# Supplementary Note: Side-Chain Changes in a Nanobody Directed at a DUF4382 Domain-Containing Protein

The target is a DUF4382 domain-containing protein from Algoriphagus. The site considered here poses a mixed chemical problem: greasy and aromatic side chains lie on neighbouring strands, with acidic and basic residues scattered among them. A binder must cover the greasy part while placing each of its own charges beside an opposite one. The binder is a nanobody, whose three variable loops (CDR1, CDR2 and CDR3) do most of the work. Every structure and outcome below comes from a computer prediction; no assay has tested any of them.

Target sequence: MLLLACSAVAWSCNEFDSSPKALVNVLLIDAPAQWDSVIVEIQGIELEFVPNGREGEIQKIFLPYEPGDKQVDVSQLVGGTALPVARSEMQLGQITGITLRLGPGNSLFLDEDRYPLELPGGKTDYFQALDIDLESGISYDLVLDFDLEKSIQVTSPNPLILDFNPTISAYSGIGRGDLTGTTSPTDLRPVIYAIRNVDSVSTHVNTSGNFLFRLDPGNYTIYIDPKDIEYSDTLFNVEIKTGKTTPLDRITLTKK

Starting binder sequence: QVQLAESGGGLVQAGGSLRLSCAASGRTFRTLLMGWFRQAPGKERDFVAGIMLPKDFSYYADSVKGRFTITRDNYKNTLYLQMDSLKPEDTAVYYCKGIFIHDEYDGELTVWGQGTLVTVSS

Predicted starting complex, target first:
């Protein structure tokens, strides 16, 4: 009699693992450059994780990038476009680091010519420290920002010679604010800089002229370089607040 | 390929003045940002003053507003920090920082100087 009631209740409790869990999504984004395309070979993501109650026991969890073609055009990941590169359901605990693992098949295209991008010293692993506490019932978006503006340096323009030094940042969306905007005309490829205290992050617009920043809260100067000598640059200030989207009115770039 | 060299540090009495210089040399990129940071003993490196060169816009940490003035000489490619009404709490190693961008190709380069010591005695 009592066993039947306990069995019914116990069985409904076991249909989903009753252990608290969090969903972690890893998203790749980029601050694009004026290259035709930049192809990066992505092998996967490694997370460093410390489960609750296991402090000092770092687990490394490798999440392979599973699409059949591991070659990704990272120069198109702009204007709010992000590439999901990994997803994991995790026990509660702390994520203490993330590593982007690259393969050797990296290249840049300009005017239909291909330029190989050699990893410096053959280094494949690009680690970023994190401090993210996983709570039950929350979905976490971890962002890897592959900064092309900082990752690719021209050392000679004729012949074109490039240094490739992958520059990655990583963050959770929690505690940040978004800055969104649109530039016109859409046939320009401006670079937008968010500047604070002689620090900058940059992005480009997508083909519709849209851009997105995810920034720590604070006051920023936004500088827009039109990358066209016939057009004037633009500068203005904005305040970013945690958990809020700050939408800008359309920014029309004007001829000098 | 850009190098920054600071000069002008030294010992000064409280209430005195110093002028720091930061000379940029090497292959030319267009300057986006230049500025000054400082690091007091046992503390993190803190922002002091910056200038955004495309628009010649200067900005300052609250602790130095009205006392410090950042300027530049584009002809000599040199950044200056005029420090007036110096206080003992201004004692630090002062670092020049520059952010440079390429006119023709995308590319952003961050460069730090080696630092110059400023000591303000009471």

Residues are numbered sequentially along each chain, so the nanobody numbers follow no antibody scheme. In the starting model, binder L32, L33 and M52 cover target I195, with Y193, V198, Y223 and L235 around it. Binder R30 pairs with target D225, K55 with D233, and E108 with K150. Each design below changes the working design, meaning the best one so far.

## 1. I to D at position 99, E to N at position 108

These two CDR3 changes are thought to leave the binder less able to bind the target, so the working design stays as it was. Before them, I99 sits against target D199, while E108 forms a salt bridge with K150 and hydrogen bonds with E149, Q153 and S200. The changed design gives no reliable placement on the target, so its new contacts cannot be read. One likely factor is charge: D99 would bring a negative group towards the acidic D199.

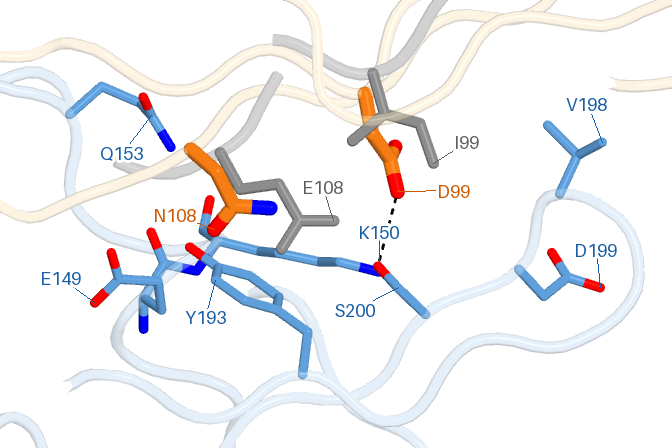
Changes I to D at position 99 and E to N at position 108, with target residues E149, K150, Q153, D199 and S200; old side chains are gray, new ones orange and target residues blue. In every panel, a dashed line is a polar contact in that particular model; the text counts only contacts that most of the models share.

## 2. M to L at position 52, E to R at position 108

Scored together, the CDR2 change at 52 and the CDR3 change at 108 come out as inconsequential in the prediction, and neither is carried forward. L52 keeps the contacts of M52 with target I195, Y223 and L235. R108 gives up the salt bridge with K150 but forms one with the neighbouring E149, and it still hydrogen-bonds to S200. Exchanging one charge partner for another may explain why so little changes.

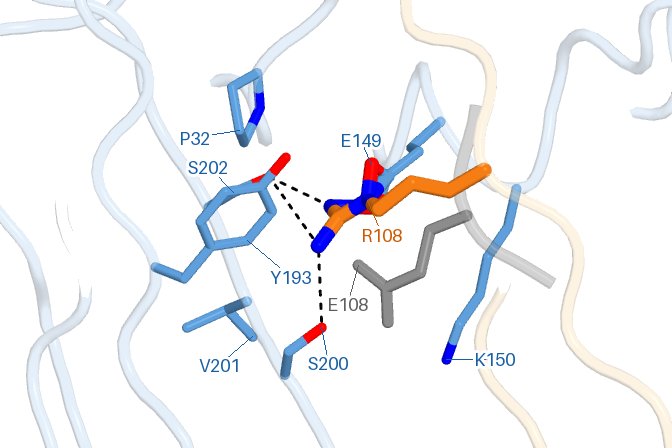
Change E to R at position 108, with target residues E149, K150, S200 and S202.

## 3. L to V at position 33, F to Y at position 57

On this prediction, the CDR1 change at 33 and the CDR2 change at 57 would together make binding stronger, and both enter the working design. V33 still rests on target I195 and V198, as L33 did. Residue 57 stays at the rim, its faint contact moving from T221 to N237. Elsewhere, binder D106 gains a salt bridge with target K227. The contacts do not show which change matters more, though a tyrosine hydroxyl plausibly suits a polar rim better than bare phenylalanine.

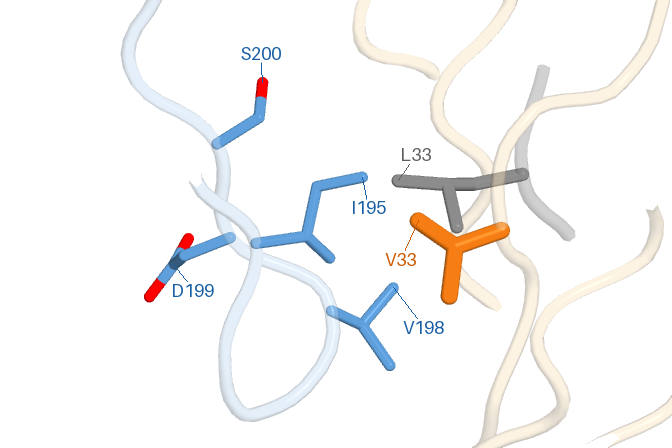
Change L to V at position 33, with target residues I195 and V198.

## 4. V to M at position 33, G to H at position 107

V to M at 33 in CDR1 and G to H at 107 in CDR3, against this target: strongly unfavorable, as predicted. The working design is kept. M33 holds the same two residues, I195 and V198, but H107 loses the hydrogen bond that the G107 backbone made to target E149 and finds no lasting replacement. Nearby, L32 comes away from I195, I101 from Y193 and D106 from Q34. Both new side chains are larger, and the added bulk may disturb the fit around them.

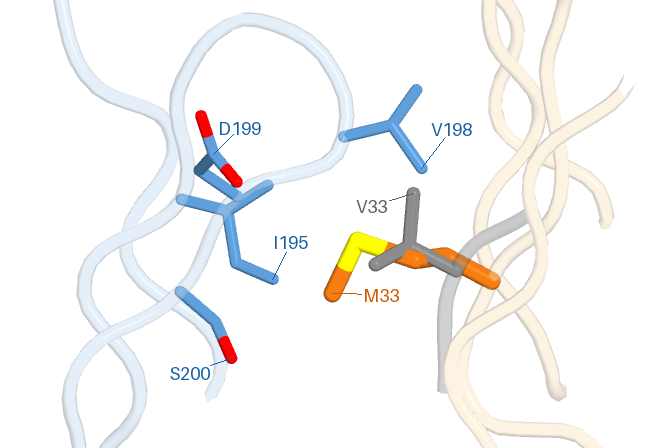
Change V to M at position 33, with target residues I195 and V198.

## 5. I to F at position 101, G to S at position 107

With these two CDR3 changes, the binder is expected to end up binding worse, and the working design is unchanged. F101 remains against target Y193, just as I101 was. At 107, the backbone hydrogen bond to E149 disappears, and S107 only grazes E149, I152 and V154. That lost bond is the clearest difference, though the model cannot say how much F101 contributes.

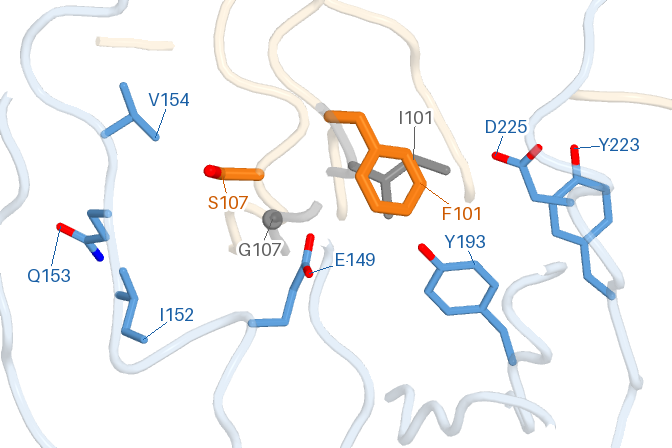
Changes I to F at position 101 and G to S at position 107, with target residues E149, I152, V154 and Y193.

## 6. V to M at position 33, D to K at position 106

With M at 33 in CDR1 and K at 106 in CDR3, the target is predicted to be engaged worse than by the working design, which therefore stands. D106 had a salt bridge with target K227 and contacts with Q34. K106 reverses the charge and ends up near another lysine, K256. The whole binder shifts, and E108 loses its salt bridge with K150. Repulsion between lysines is a reasonable suspect, but M33 changes at the same time.

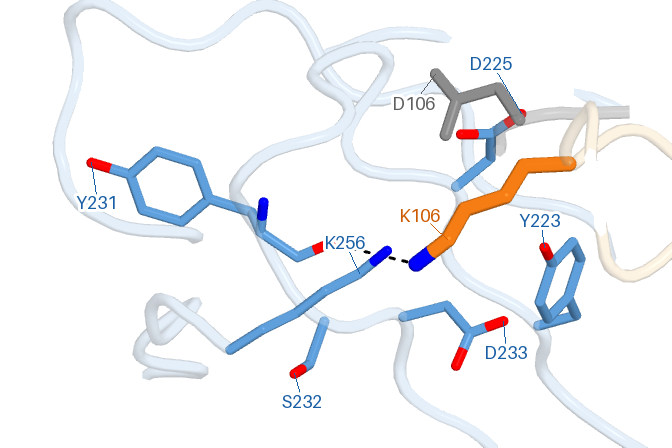
Change D to K at position 106, with target residues D225, D233 and K256; the old binder is laid onto the new pose.

## 7. G to D at position 50, E to Y at position 108

The variant with D at 50 in CDR2 and Y at 108 in CDR3 is thought to be far less able to bind the target, and neither change is kept. D50 does gain something: its side chain hydrogen-bonds to the backbone of target V198, which G50 hardly touched. Y108, however, turns to Y193 and gives up the links of E108 to E149, K150, Q153 and S200. An uncharged tyrosine cannot replace the salt bridge with K150, which probably outweighs the gain at 50.

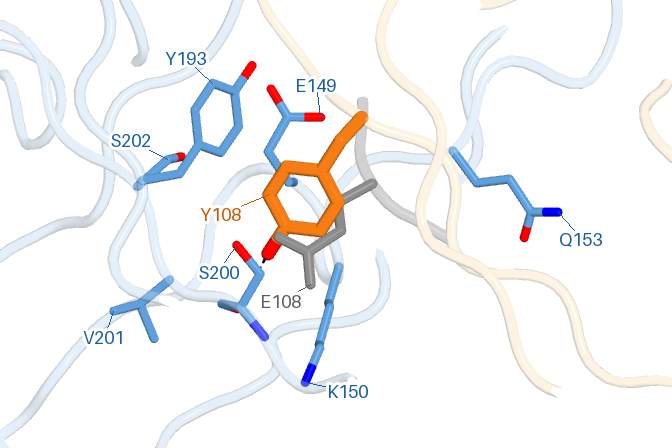
Change E to Y at position 108, with target residues E149, K150, Y193 and S200.

## 8. I to L at position 99, G to L at position 107

Scored as a pair, these CDR3 changes are judged detrimental by the prediction, and the working design remains. L99 keeps the contacts of I99 with target D199 and S200 and adds V198, so position 99 shows no obvious loss. L107 gives up the backbone hydrogen bond to E149 and only brushes that residue. Binder D106 also moves near the acidic D225. The larger side chain at 107 may push the loop out of place.

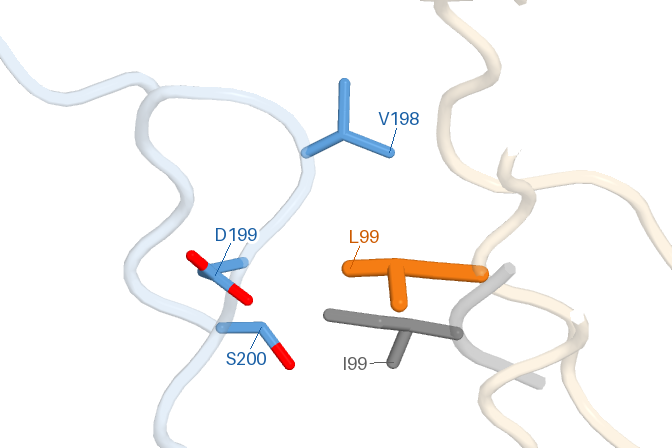
Change I to L at position 99, with target residues V198, D199 and S200.

## 9. F to Y at position 29, G to T at position 107

On this prediction, Y at 29 in CDR1 and T at 107 in CDR3 would make binding stronger, and both are carried forward. F29 hardly met target Q153, whereas Y29 hydrogen-bonds to it, a contact that phenylalanine's side chain cannot make. T107 loses the backbone hydrogen bond to E149 but settles against W35 and I152. The two changes arrive together, so the gain cannot be assigned to either one.

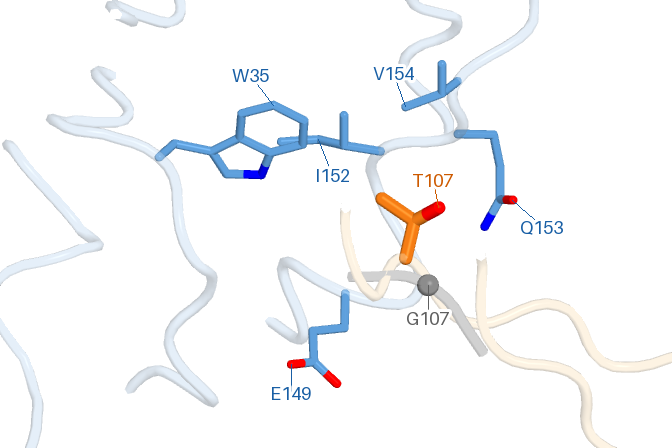
Change G to T at position 107, with target residues W35, E149 and I152.

## 10. T to N at position 107, E to N at position 108

T to N at 107 and E to N at 108, both in CDR3, against this target: unfavorable, by prediction. The working design is retained. N107 trades contact with W35 and I152 for side-chain hydrogen bonds to the backbones of E149 and I152. N108 keeps one hydrogen bond to E149 but loses the salt bridge with K150 and the backbone hydrogen bond to Q153. Asparagine carries no charge to offer K150, a plausible part of the loss.

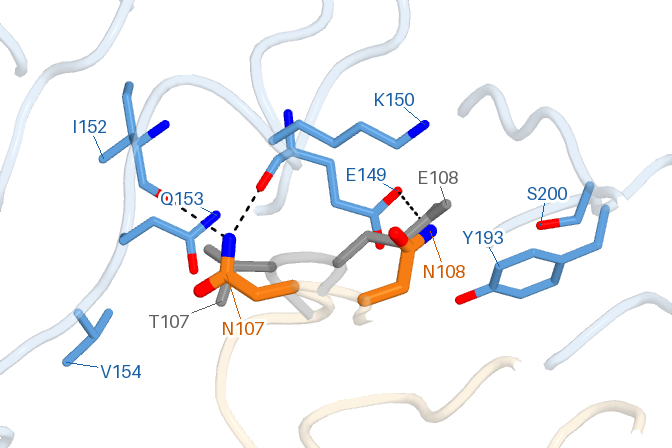
Changes T to N at position 107 and E to N at position 108, with target residues E149, K150, I152 and Q153.

## 11. Y to K at position 29, Y to K at position 59

As for these lysines, one in CDR1 and one in CDR2, the binder is predicted to end up binding far worse, and the tyrosines stay. K29 takes up a salt bridge with target D225, while the neighbouring R30 leaves D225 for D233. Y59 had hydrogen-bonded to the backbone of V198; K59 bonds to N197 instead and lies near the positively charged R196. The binder shifts as a whole. Repulsion at R196 may contribute, but the two lysines are not tested apart.

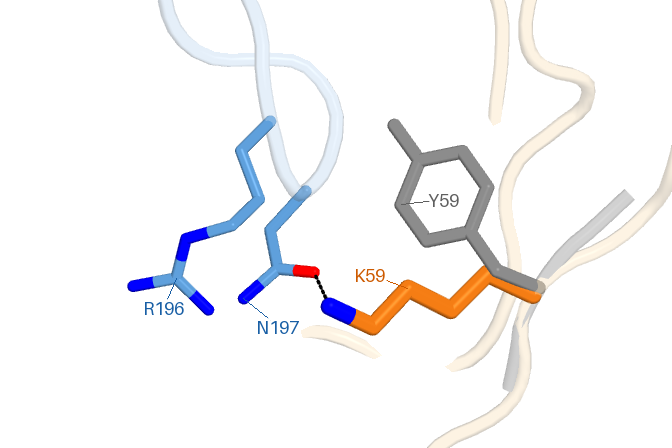
Change Y to K at position 59, with target residues R196 and N197; the old binder is laid onto the new pose.

## 12. Y to K at position 57, E to K at position 104

With K at 57 in CDR2 and K at 104 in CDR3, the target is predicted to be engaged about as well as by the working design, which is left unchanged. Y57 hydrogen-bonds to target N237, and so does K57. E104 had only grazed Q34 and P157; at K104 the backbone hydrogen-bonds to Q34. Keeping a polar partner at N237 fits the even result.

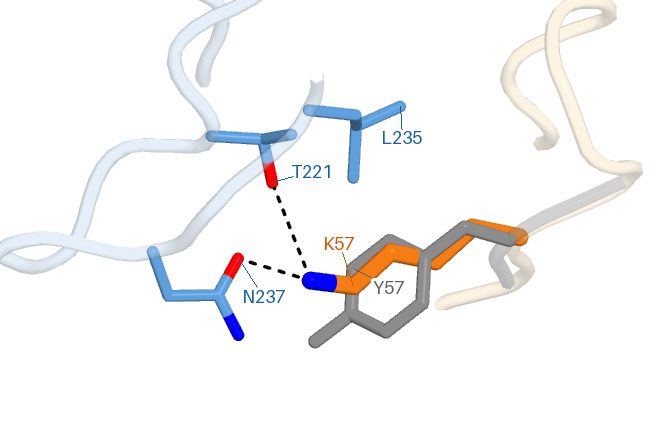
Change Y to K at position 57, with target residues T221, L235 and N237.

## 13. R to K at position 30, G to L at position 35

The variant with K at 30 and L at 35, both in CDR1, is thought to be far less able to bind the target, so R30 and G35 remain. R30 forms a salt bridge with target D225, and G35 scarcely reaches V198. The new model has no dependable placement, so neither replacement's contacts can be described. K30 keeps the positive charge, which makes the bulk that L35 adds in place of a glycine a likelier problem, though not a proven one.

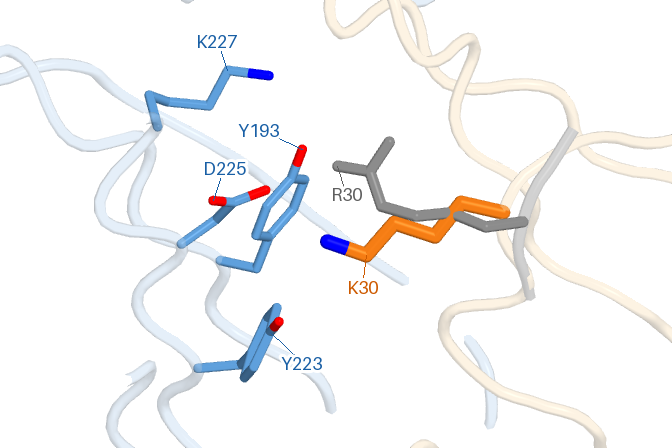
Change R to K at position 30, with target residues Y223, D225 and K227; the variant is laid onto the earlier design's pose.

## 14. K to R at position 55, T to D at position 110

Scored together, R at 55 in CDR2 and D at 110 in CDR3 are predicted to be beneficial, and both join the working design. R55 keeps the salt bridge of K55 with target D233 and also rests on L235. T110 had no lasting contact; D110 forms a salt bridge with K150, despite lying near the acidic D199. Better charge pairing is a sensible reading, with the credit shared between the two.

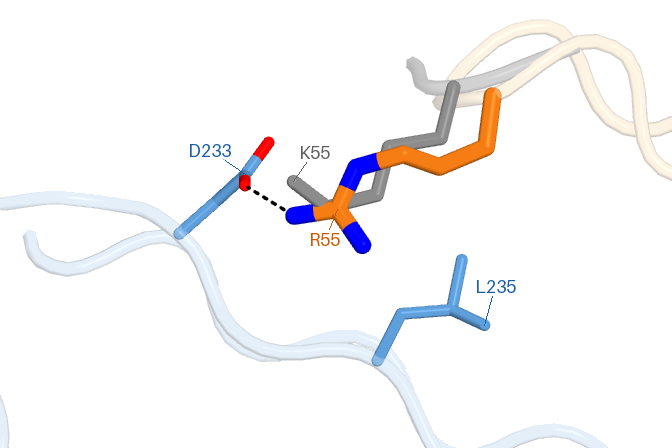
Change K to R at position 55, with target residues D233 and L235.

## 15. M to I at position 52, E to L at position 108

On this prediction, I at 52 in CDR2 and L at 108 in CDR3 would make binding much weaker, and neither is adopted. I52 still meets target I195 and T221 but no longer reaches L235. L108 keeps its backbone hydrogen bonds to E149 and Q153, yet loses those of E108 to S200 and S202. A greasy leucine cannot satisfy those polar serines, which may account for part of the drop.

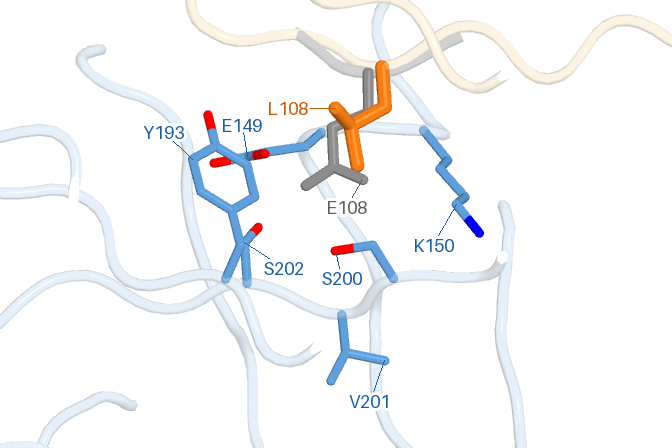
Change E to L at position 108, with target residues E149, K150, S200 and S202.

## The final design

The best design overall is the one reached with R55 and D110. It also carries V33, Y57, Y29 and T107, and it is predicted to bind far better than the starting binder.

Final binder sequence: QVQLAESGGGLVQAGGSLRLSCAASGRTYRTLVMGWFRQAPGKERDFVAGIMLPRDYSYYADSVKGRFTITRDNYKNTLYLQMDSLKPEDTAVYYCKGIFIHDEYDTELDVWGQGTLVTVSS

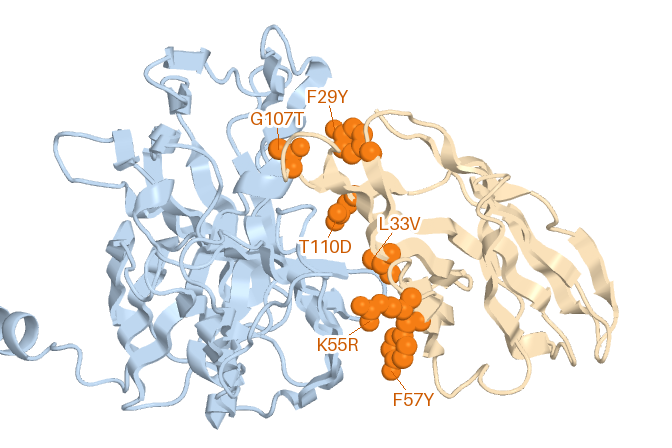
The whole final complex, with the target in pale blue, the binder in pale orange, and the side chains that differ from the start as orange spheres.

## What this target wants from a binder

The predictions favor a greasy centre framed by matched charges. Binder L32, V33 and M52 cover target I195 and its neighbours. At 33, valine appears in a better design, while methionine appears in two worse ones, each time with another change. At 52, leucine is tolerated, whereas isoleucine appears only in a much weaker pair.

Around that centre, arginine at 55 suits D233 and L235, R30 faces D225, and aspartate at 110 can pair with K150. Position 108 seems to need a charged side chain: glutamate or arginine holds up, while asparagine, tyrosine and leucine all appear in weaker designs. At 106, aspartate suits K227, and lysine is best avoided.

Tyrosine is favored at 29 and 59, where lysines tested together do badly. At 57, tyrosine and lysine look equivalent. Position 107 is selective: threonine appears in a better design, but histidine, serine, leucine and asparagine in worse ones, and the contacts do not fully explain why. Bulk at 35 and acid at 99 are also risks, though every change here was tested in a pair, so each lesson about a single position remains provisional.